The target is a bacterial protein annotated as a bacteriocin-protection protein. Its site is a mostly helical surface, where alanines, isoleucines and a phenylalanine form a nonpolar patch bordered by glutamates.

Target sequence: MEPTFFATPDDFRAWLEEHHATARELLVGFHKKATGRPSITWPESVDQALCFGWIDGVRRSVDADSYSVRFTPRKARSTWSAVNIAKIAELAERGLMRPEGIRAFETRTEDNSAIYSHEQEREPVLDPELERRFRAEAAAWEWFRSQPPGYRRTALHWVTSAKRPETRDRRLARLVDASSRGRRAAPFDREPGRAPRDRGAPGREVVAEDTP

The starting design is a 65-residue minibinder: SPTKEERENMKRLIRLLRKAIGKEGKETIKRAERGETKGFDKDQLDYLKAHRIEKRLIKRHKANN

Modelled complex:
Amino acid sequence: MEPTFFATPDDFRAWLEEHHATARELLVGFHKKATGRPSITWPESVDQALCFGWIDGVRRSVDADSYSVRFTPRKARSTWSAVNIAKIAELAERGLMRPEGIRAFETRTEDNSAIYSHEQEREPVLDPELERRFRAEAAAWEWFRSQPPGYRRTALHWVTSAKRPETRDRRLARLVDASSRGRRAAPFDREPGRAPRDRGAPGREVVAEDTP
Amino acid sequence: SPTKEERENMKRLIRLLRKAIGKEGKETIKRAERGETKGFDKDQLDYLKAHRIEKRLIKRHKANN
């Protein structure tokens, strides 16, 4: 498949308006900024795709001065990342969200919610490298495994749901550090407003204000 | 002035944003409301951005009713 180049975001939007419901993919070409050639930018293309429920995928070099990115309809059961939620909010404020994009957001939000409800009883699995790092801190690991299943699922979801690998690394490090001190990780470690708690006892953390 | 369809779509989108923010986003927002934003990562900042926009959309939606 040869890349299709668009000079402007509106050109890509026009393609999506015509083809988003029937096409299975599009390989979009980008001229690098240094060339000075008219080209949609990658961020602009992602914004337009989100309006129609499409998502960017694999980036490949085309030549020294251009690259391509594959766009497809967004996969079922994908979770919505914080960055994509913020982008959708921005696009909505600008009046750019199409009914098709809203339906795609609604479908995946409902799927995510249903998947989330089922998986609340299943513990998320850390990548093997991350789990090895956690287990290497034996005291932290043992304390964490002694915690209630609800906390364990929530904490592991917090680590594994991060989109960027560096964010997952940082969240794991925070989880390990807190666990080594016999405390829940910062998002979930809060004393009740004015009442002190026994620091030696696990459980009963105020962070349980996990309302949707 | 927005059409009836546009108002309905905006109402739907506001509801969906709140659902999508989820438990993690709501906890992040609560911490930010208490001024506890030191060390927030990019995902947490994106939740705050989404929340800020959601509030503006709600205000705009009410003004158009």
């Amino acid at each position: 498949m040869e890349p299709t180049f668009f000079a402007t975001p509106d050109d890509f939007r026009a393609w999506l308006e015509e083809h988003h419901a029937t096409a299975r993919e599009l390989l979009v070409g980008f001229h690098k900024k240094a060339t000075g050639r008219p080209s949609i930018t990658w961020p602009e293309s992602v914004d337009q795709a989100l309006c129609f429920g499409w998502i960017d995928g694999v980036r490949r070099s085309v030549d020294a001065d251009s690259y391509s990115v594959r766009f497809t309809p967004r996969k079922a059961r994908s979770t919505w990342s914080a960055v994509n939620i913020a982008k959708i909010a921005e696009l909505a404020e600008r009046g750019l969200m199409r009914p098709e994009g809203i339906r795609a957001f609604e479908t995946r939000t409902e799927d995510n919610s249903a998947i989330y409800s089922h998986e609340q009883e299943r513990e998320p699995v850390l990548d093997p490298e991350l789990e090895r790092r956690f287990r290497a801190e034996a005291a932290a690991w043992e304390w964490f495994r002694s915690q209630p299943p609800g906390y364990r699922r929530t904490a592991l979801h917090w680590v594994t749901s991060a989109k960027r690998p560096e964010t997952r690394d940082r969240r794991l490090a925070r989880l390990v550090d807190a666990s080594s001190r016999g405390r829940r990780a910062a998002p979930f470690d809060r004393e009740p407003g004015r009442a002190p708690r026994d620091r030696g006892a696990p459980g009963r953390e105020v962070v349980a204000e996990d309302t949707p | 002035s927005p059409t009836k369809e546009e108002r309905e779509n905006m109402k739907r989108l506001i509801r969906l944003l709140r659902k999508a923010i989820g438990k993690e986003g709501k906890e992040t927002i609560k911490r930010a409301e208490r001024g506890e934003t030191k060390g927030f990562d990019k995902d947490q900042l994106d939740y705050l951005k989404a929340h800020r926009i959601e509030k503006r959309l709600i205000k705009r939606h009410k003004a158009n009713n």

All structures here are models, and every binding outcome is predicted from them rather than measured.

The binder starts with two helices against the site. On helix 1, L13, L16, L17 and A20 cover a target surface that includes I85, A89, I102 and F105. On helix 3, D43, D46, A50, I53 and L57 follow the target helix from A82 to E93, while K49 and R56 form salt bridges with the target's E90 and E93. Every replacement is in the binder, and each variant is compared with the current lead, initially the starting design.

I29→V leaves predicted binding about the same. Neither side chain makes steady contact with the target from this helix 2 position, and the lost methyl group seems to matter little. The lead keeps I29.

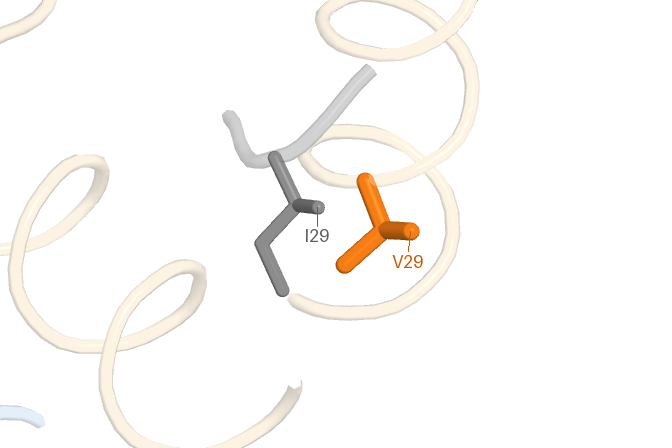
I29→V, with no target residue close enough to draw; close-ups show old side chains in gray, new ones in orange and target residues in blue. The close-ups each come from a single predicted structure, whose polar contacts are dashed; the discussion ignores those that don't recur across predictions.

With N9→S + D43→E, predicted binding is again essentially unchanged. The pose shifts, and S9 on helix 1 touches the target's P99 where N9 touched I102. On helix 3, the longer E43 keeps both the negative charge and the contact with target A82. Neither replacement is kept.

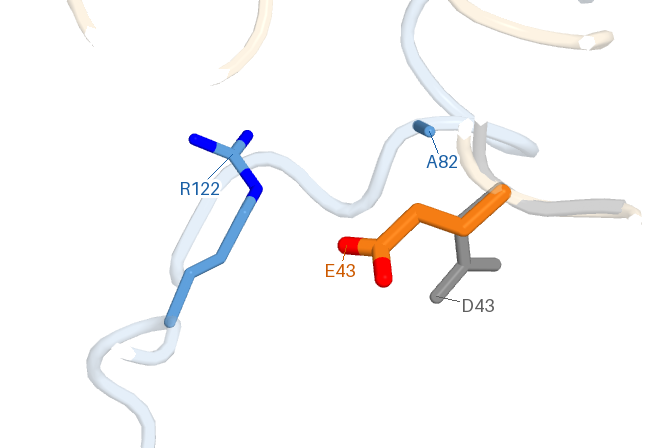
D43→E with target A82 and R122, the old binder laid onto the new pose.

D41→Q + D43→Y brings a large predicted loss. In the lead, the loop residue D41 has no steady partner and D43 rests on target A82, but the variant cannot be placed on the target with confidence. Removing two negative charges or adding a bulky ring near the start of helix 3 may be responsible, though the effects cannot be separated.

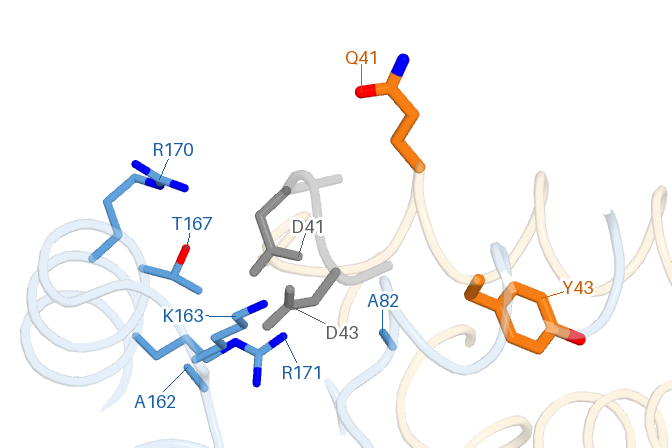
D41→Q + D43→Y laid onto the earlier pose, with target A82, A162, K163, T167, R170 and R171.

K19→L + E27→N is predicted to bind far worse. K19 on helix 1 lies against target T109 in the lead, while E27 on helix 2 has no regular contact. The model finds no reliable arrangement for the variant, so there are no new contacts to show which replacement does the damage.

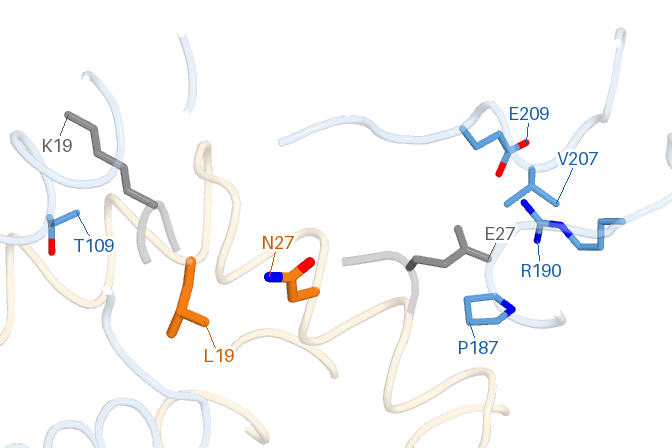
K19→L + E27→N laid onto the earlier pose, with target T109, P187, R190, V207 and E209.

A50→I gives a predicted gain. This helix 3 position meets the target's I85 and A86 before and after, and the larger nonpolar side chain probably fills the space over them more completely. Elsewhere, binder D41 and D43 now reach target T167, and D46 pairs with target R164, while L13 loses target M97 and D46 loses target V83. This variant becomes the current lead.

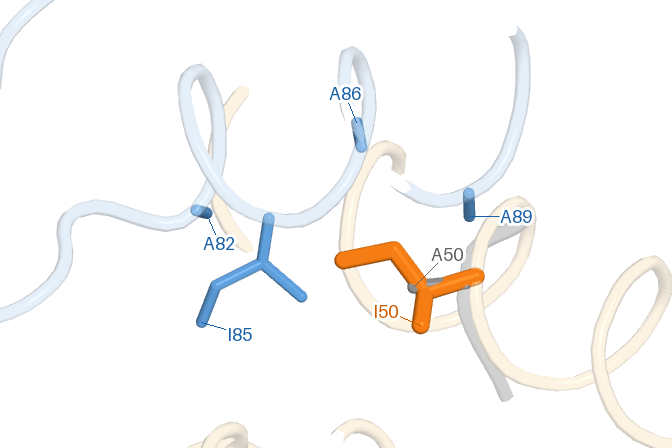
A50→I with target A82, I85, A86 and A89.

With I29→V + D46→A, predicted binding is stronger. V29 remains away from the target. D46 had a contact with target A82 and the salt bridge to R164, whereas A46 sits against both A82 and V83. Since I29→V made little difference on the starting design, position 46 is the likelier source of the gain, perhaps because a methyl group suits this nonpolar spot better than a carboxylate.

The pose also shifts. Binder K49 gains contact with target A86 and R56 with E93, while A20 leaves F105, D41 leaves T167, and E24 loses a salt bridge to R171. Both replacements join I50 in the current lead.

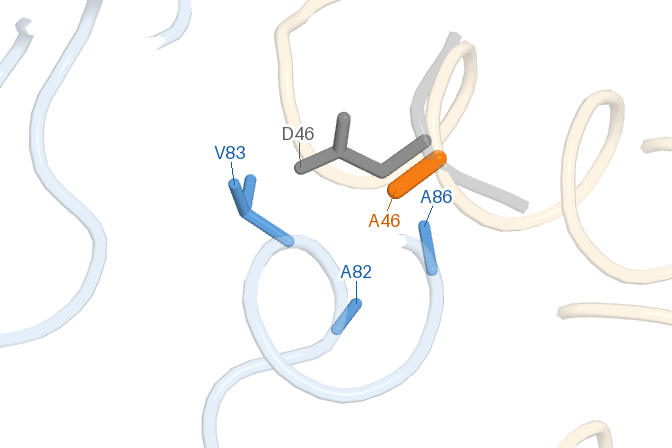
D46→A with target A82, V83 and A86, the old binder laid onto the new pose.

L45→K reduces predicted binding. Neither residue at this helix 3 position touches the target steadily, yet the pose moves, separating binder L16 from target T109 and K49 from A86. The effect looks indirect: leucine may support the binder's own packing, or the added charge may be unfavorable here.

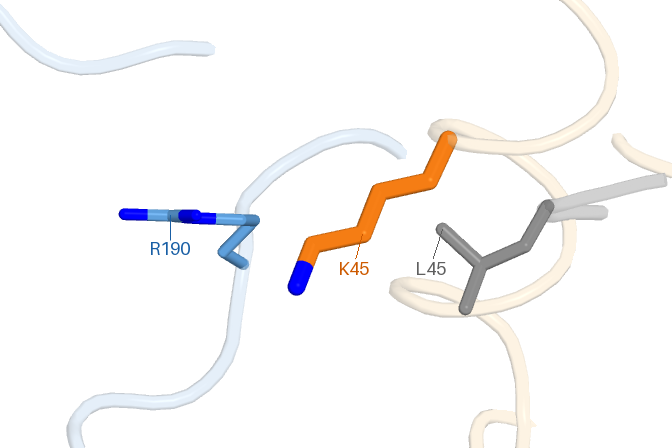
L45→K with target R190, the old binder laid onto the new pose.

N64→Q makes no appreciable difference to predicted binding. Both amides sit at the end of helix 3, clear of the target. A shift in pose returns binder A20 to target F105 without evident benefit, and the lead stands.

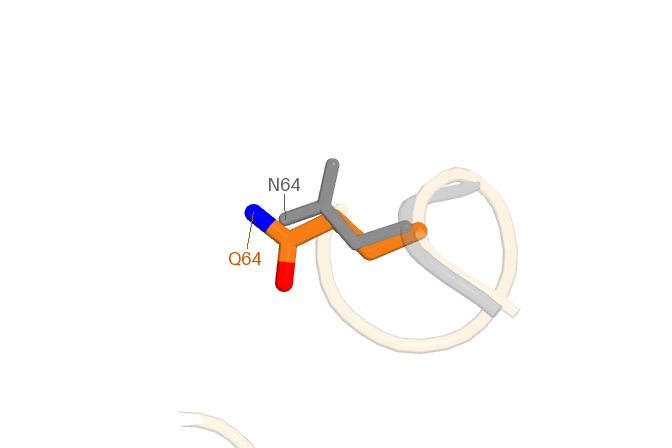
N64→Q, the old binder laid onto the new pose, with no target residue near enough to show.

For N64→Q + N65→Q, predicted binding is also level with the lead. Neither terminal position engages the target before or after. As the pose shifts, binder A20 gains target F105, while R12, L16 and R56 lose packing against E106, T109 and E93, respectively. These contacts can evidently vary with little net effect.

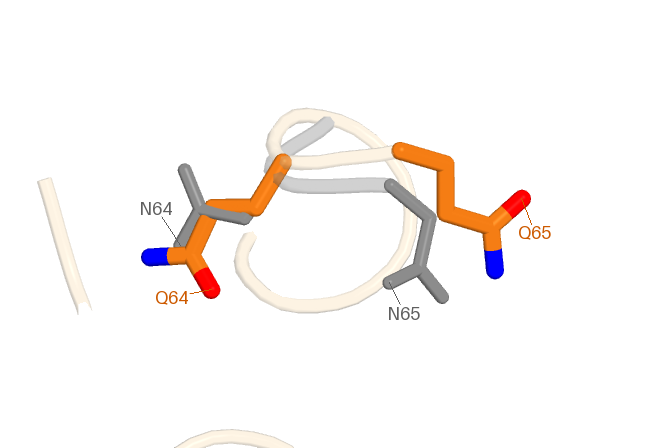
N64→Q + N65→Q, the old binder laid onto the new pose, with no target residue within drawing range.

L45→K + A46→D is less likely to bind, by the model. K45 again finds no target partner, and the restored aspartate keeps target A82 but gives up V83. The pose shifts and binder K49 loses target A86. L45→K was already unfavorable alone, so the aspartate's share of the loss is unclear.

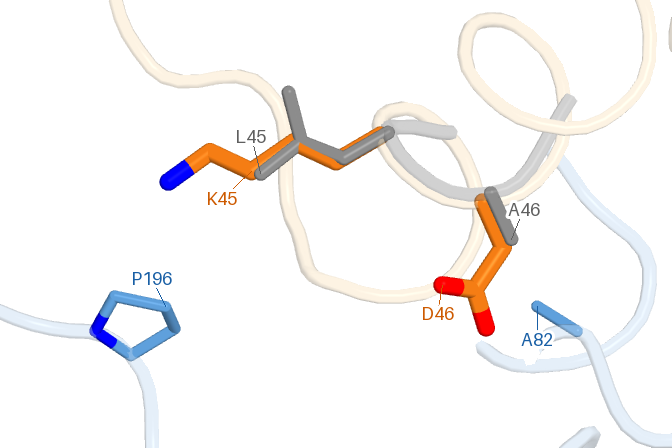
L45→K + A46→D with target A82 and P196, the old binder laid onto the new pose.

N65→Q alone leaves predicted binding much as it is. The terminal residue stays off the target, and in the shifted pose binder A20 gains target F105 while R56 stops packing against E93. The lead retains both terminal asparagines.

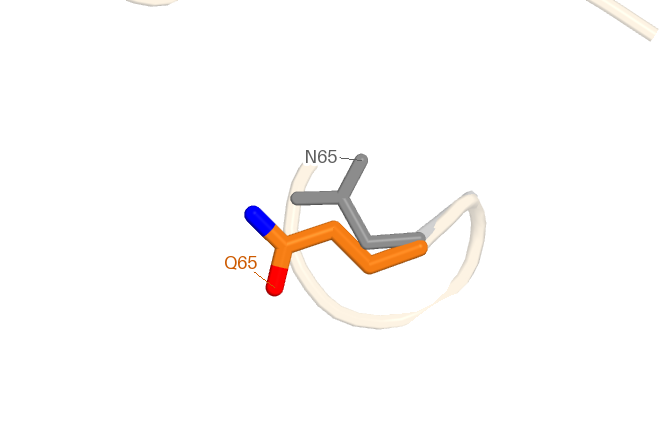
N65→Q, the old binder laid onto the new pose, with no target residue close enough to appear.

With L16→Y, predicted binding is weaker. Leucine on helix 1 spans the target's F105, E106 and T109, but tyrosine keeps only F105 and E106. The pose moves, and binder R12 comes away from target I102. The broad, rigid ring probably fits this spot less well than a compact aliphatic side chain.

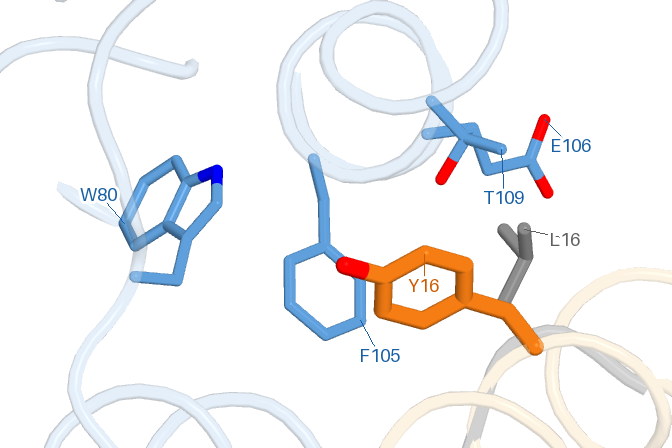
L16→Y with target W80, F105, E106 and T109, the old binder laid onto the new pose.

E24→I + K42→H is predicted to bind much worse. In the lead, E24 on helix 2 forms a salt bridge with target R153, and K42 on helix 3 leans on target V83. The variant adopts a different pose, with I24 against the target's A82 and I85 and H42 out of contact. The new nonpolar contact may favor a poorer docking arrangement, but neither replacement is tested alone.

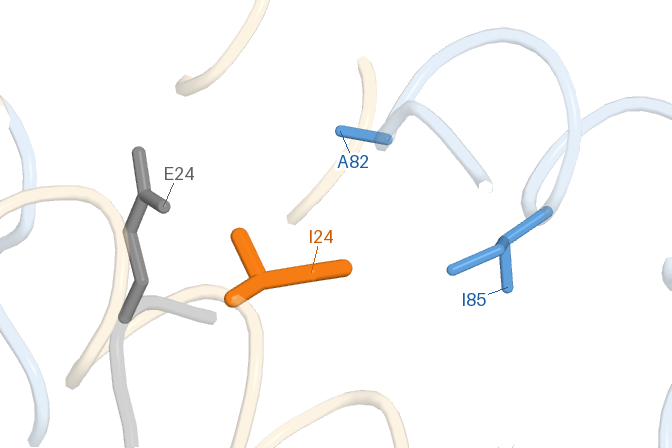
E24→I with target A82 and I85, the old binder laid onto the new pose.

L16→V + L17→S produces a predicted loss. The pose shifts, with V16 still touching target F105, E106 and T109, but S17 losing the leucine's hold on A89 and F105. A small polar residue is a poor match for that nonpolar surface and is the more obvious suspect, although valine's shorter reach and lower helix preference could contribute.

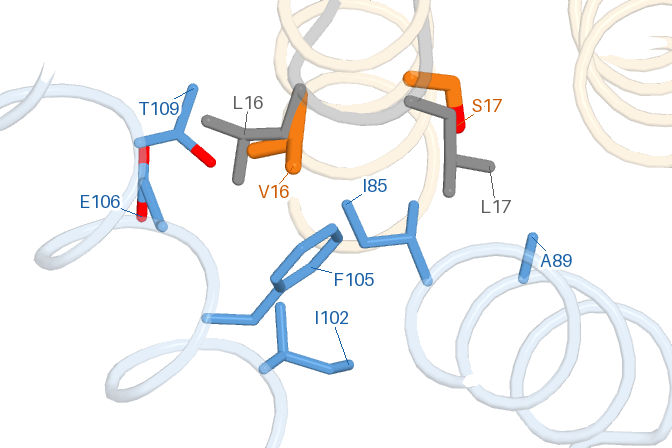
L16→V + L17→S with target I85, A89, I102, F105, E106 and T109.

E27→A + E54→L improves predicted binding. Neither position, on helices 2 and 3 respectively, has steady target contact before or after, and binder R56 loses its packing against target E93, so contacts do not explain the gain. Removing two negative charges may ease the approach to a glutamate-bordered site, or the new residues may stabilize the binder's helices. Both are carried forward.

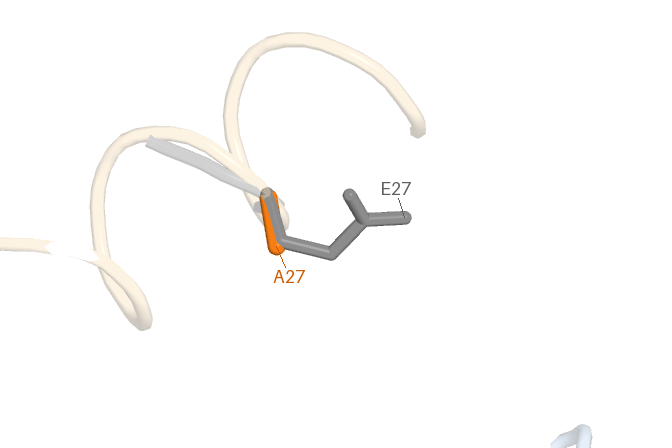
E27→A, the old binder laid onto the new pose, with no target residue near enough to draw.

This variant is the best design overall, carrying E27→A + I29→V + D46→A + A50→I + E54→L. It is predicted to bind far better than the start, and its interface is modeled with confidence.

Final sequence: SPTKEERENMKRLIRLLRKAIGKEGKATVKRAERGETKGFDKDQLAYLKIHRILKRLIKRHKANN

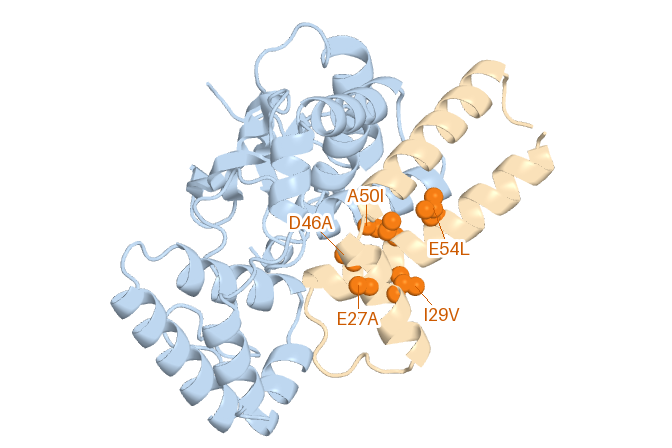
The final complex, with the target in pale blue, the binder in pale orange and side chains that differ from the start as orange spheres.

For this target, the predictions favor two helices presenting aliphatic side chains to the nonpolar patch. On binder helix 1, L13, L16 and L17 gather around target F105, and leucine is the best residue tried at 16 and 17. On helix 3, a small nonpolar residue at 46 suits target A82 and V83, while isoleucine at 50 over I85 and A86 is the only gain traced to a single replacement. Binder I53 and L57 continue this face across target A89 to E93.

At the rim, the final model pairs basic binder residues with target glutamates: R12 and R15 with E106, K49 with E90, and R56 with E93. Binder R60 adds a hydrogen bond to the backbone of E93. These positions are never varied, so their value is inferred from the structure alone.

The predictions argue against tyrosine at binder position 16 and lysine at 45, and, less certainly, serine at 17. The largest predicted losses come from the paired replacements at 41 and 43, 19 and 27, and 24 and 42. Conservative changes at the C-terminus offer little, but positions off the interface still deserve attention, as the predictions favor the uncharged pair A27 and L54 over two glutamates.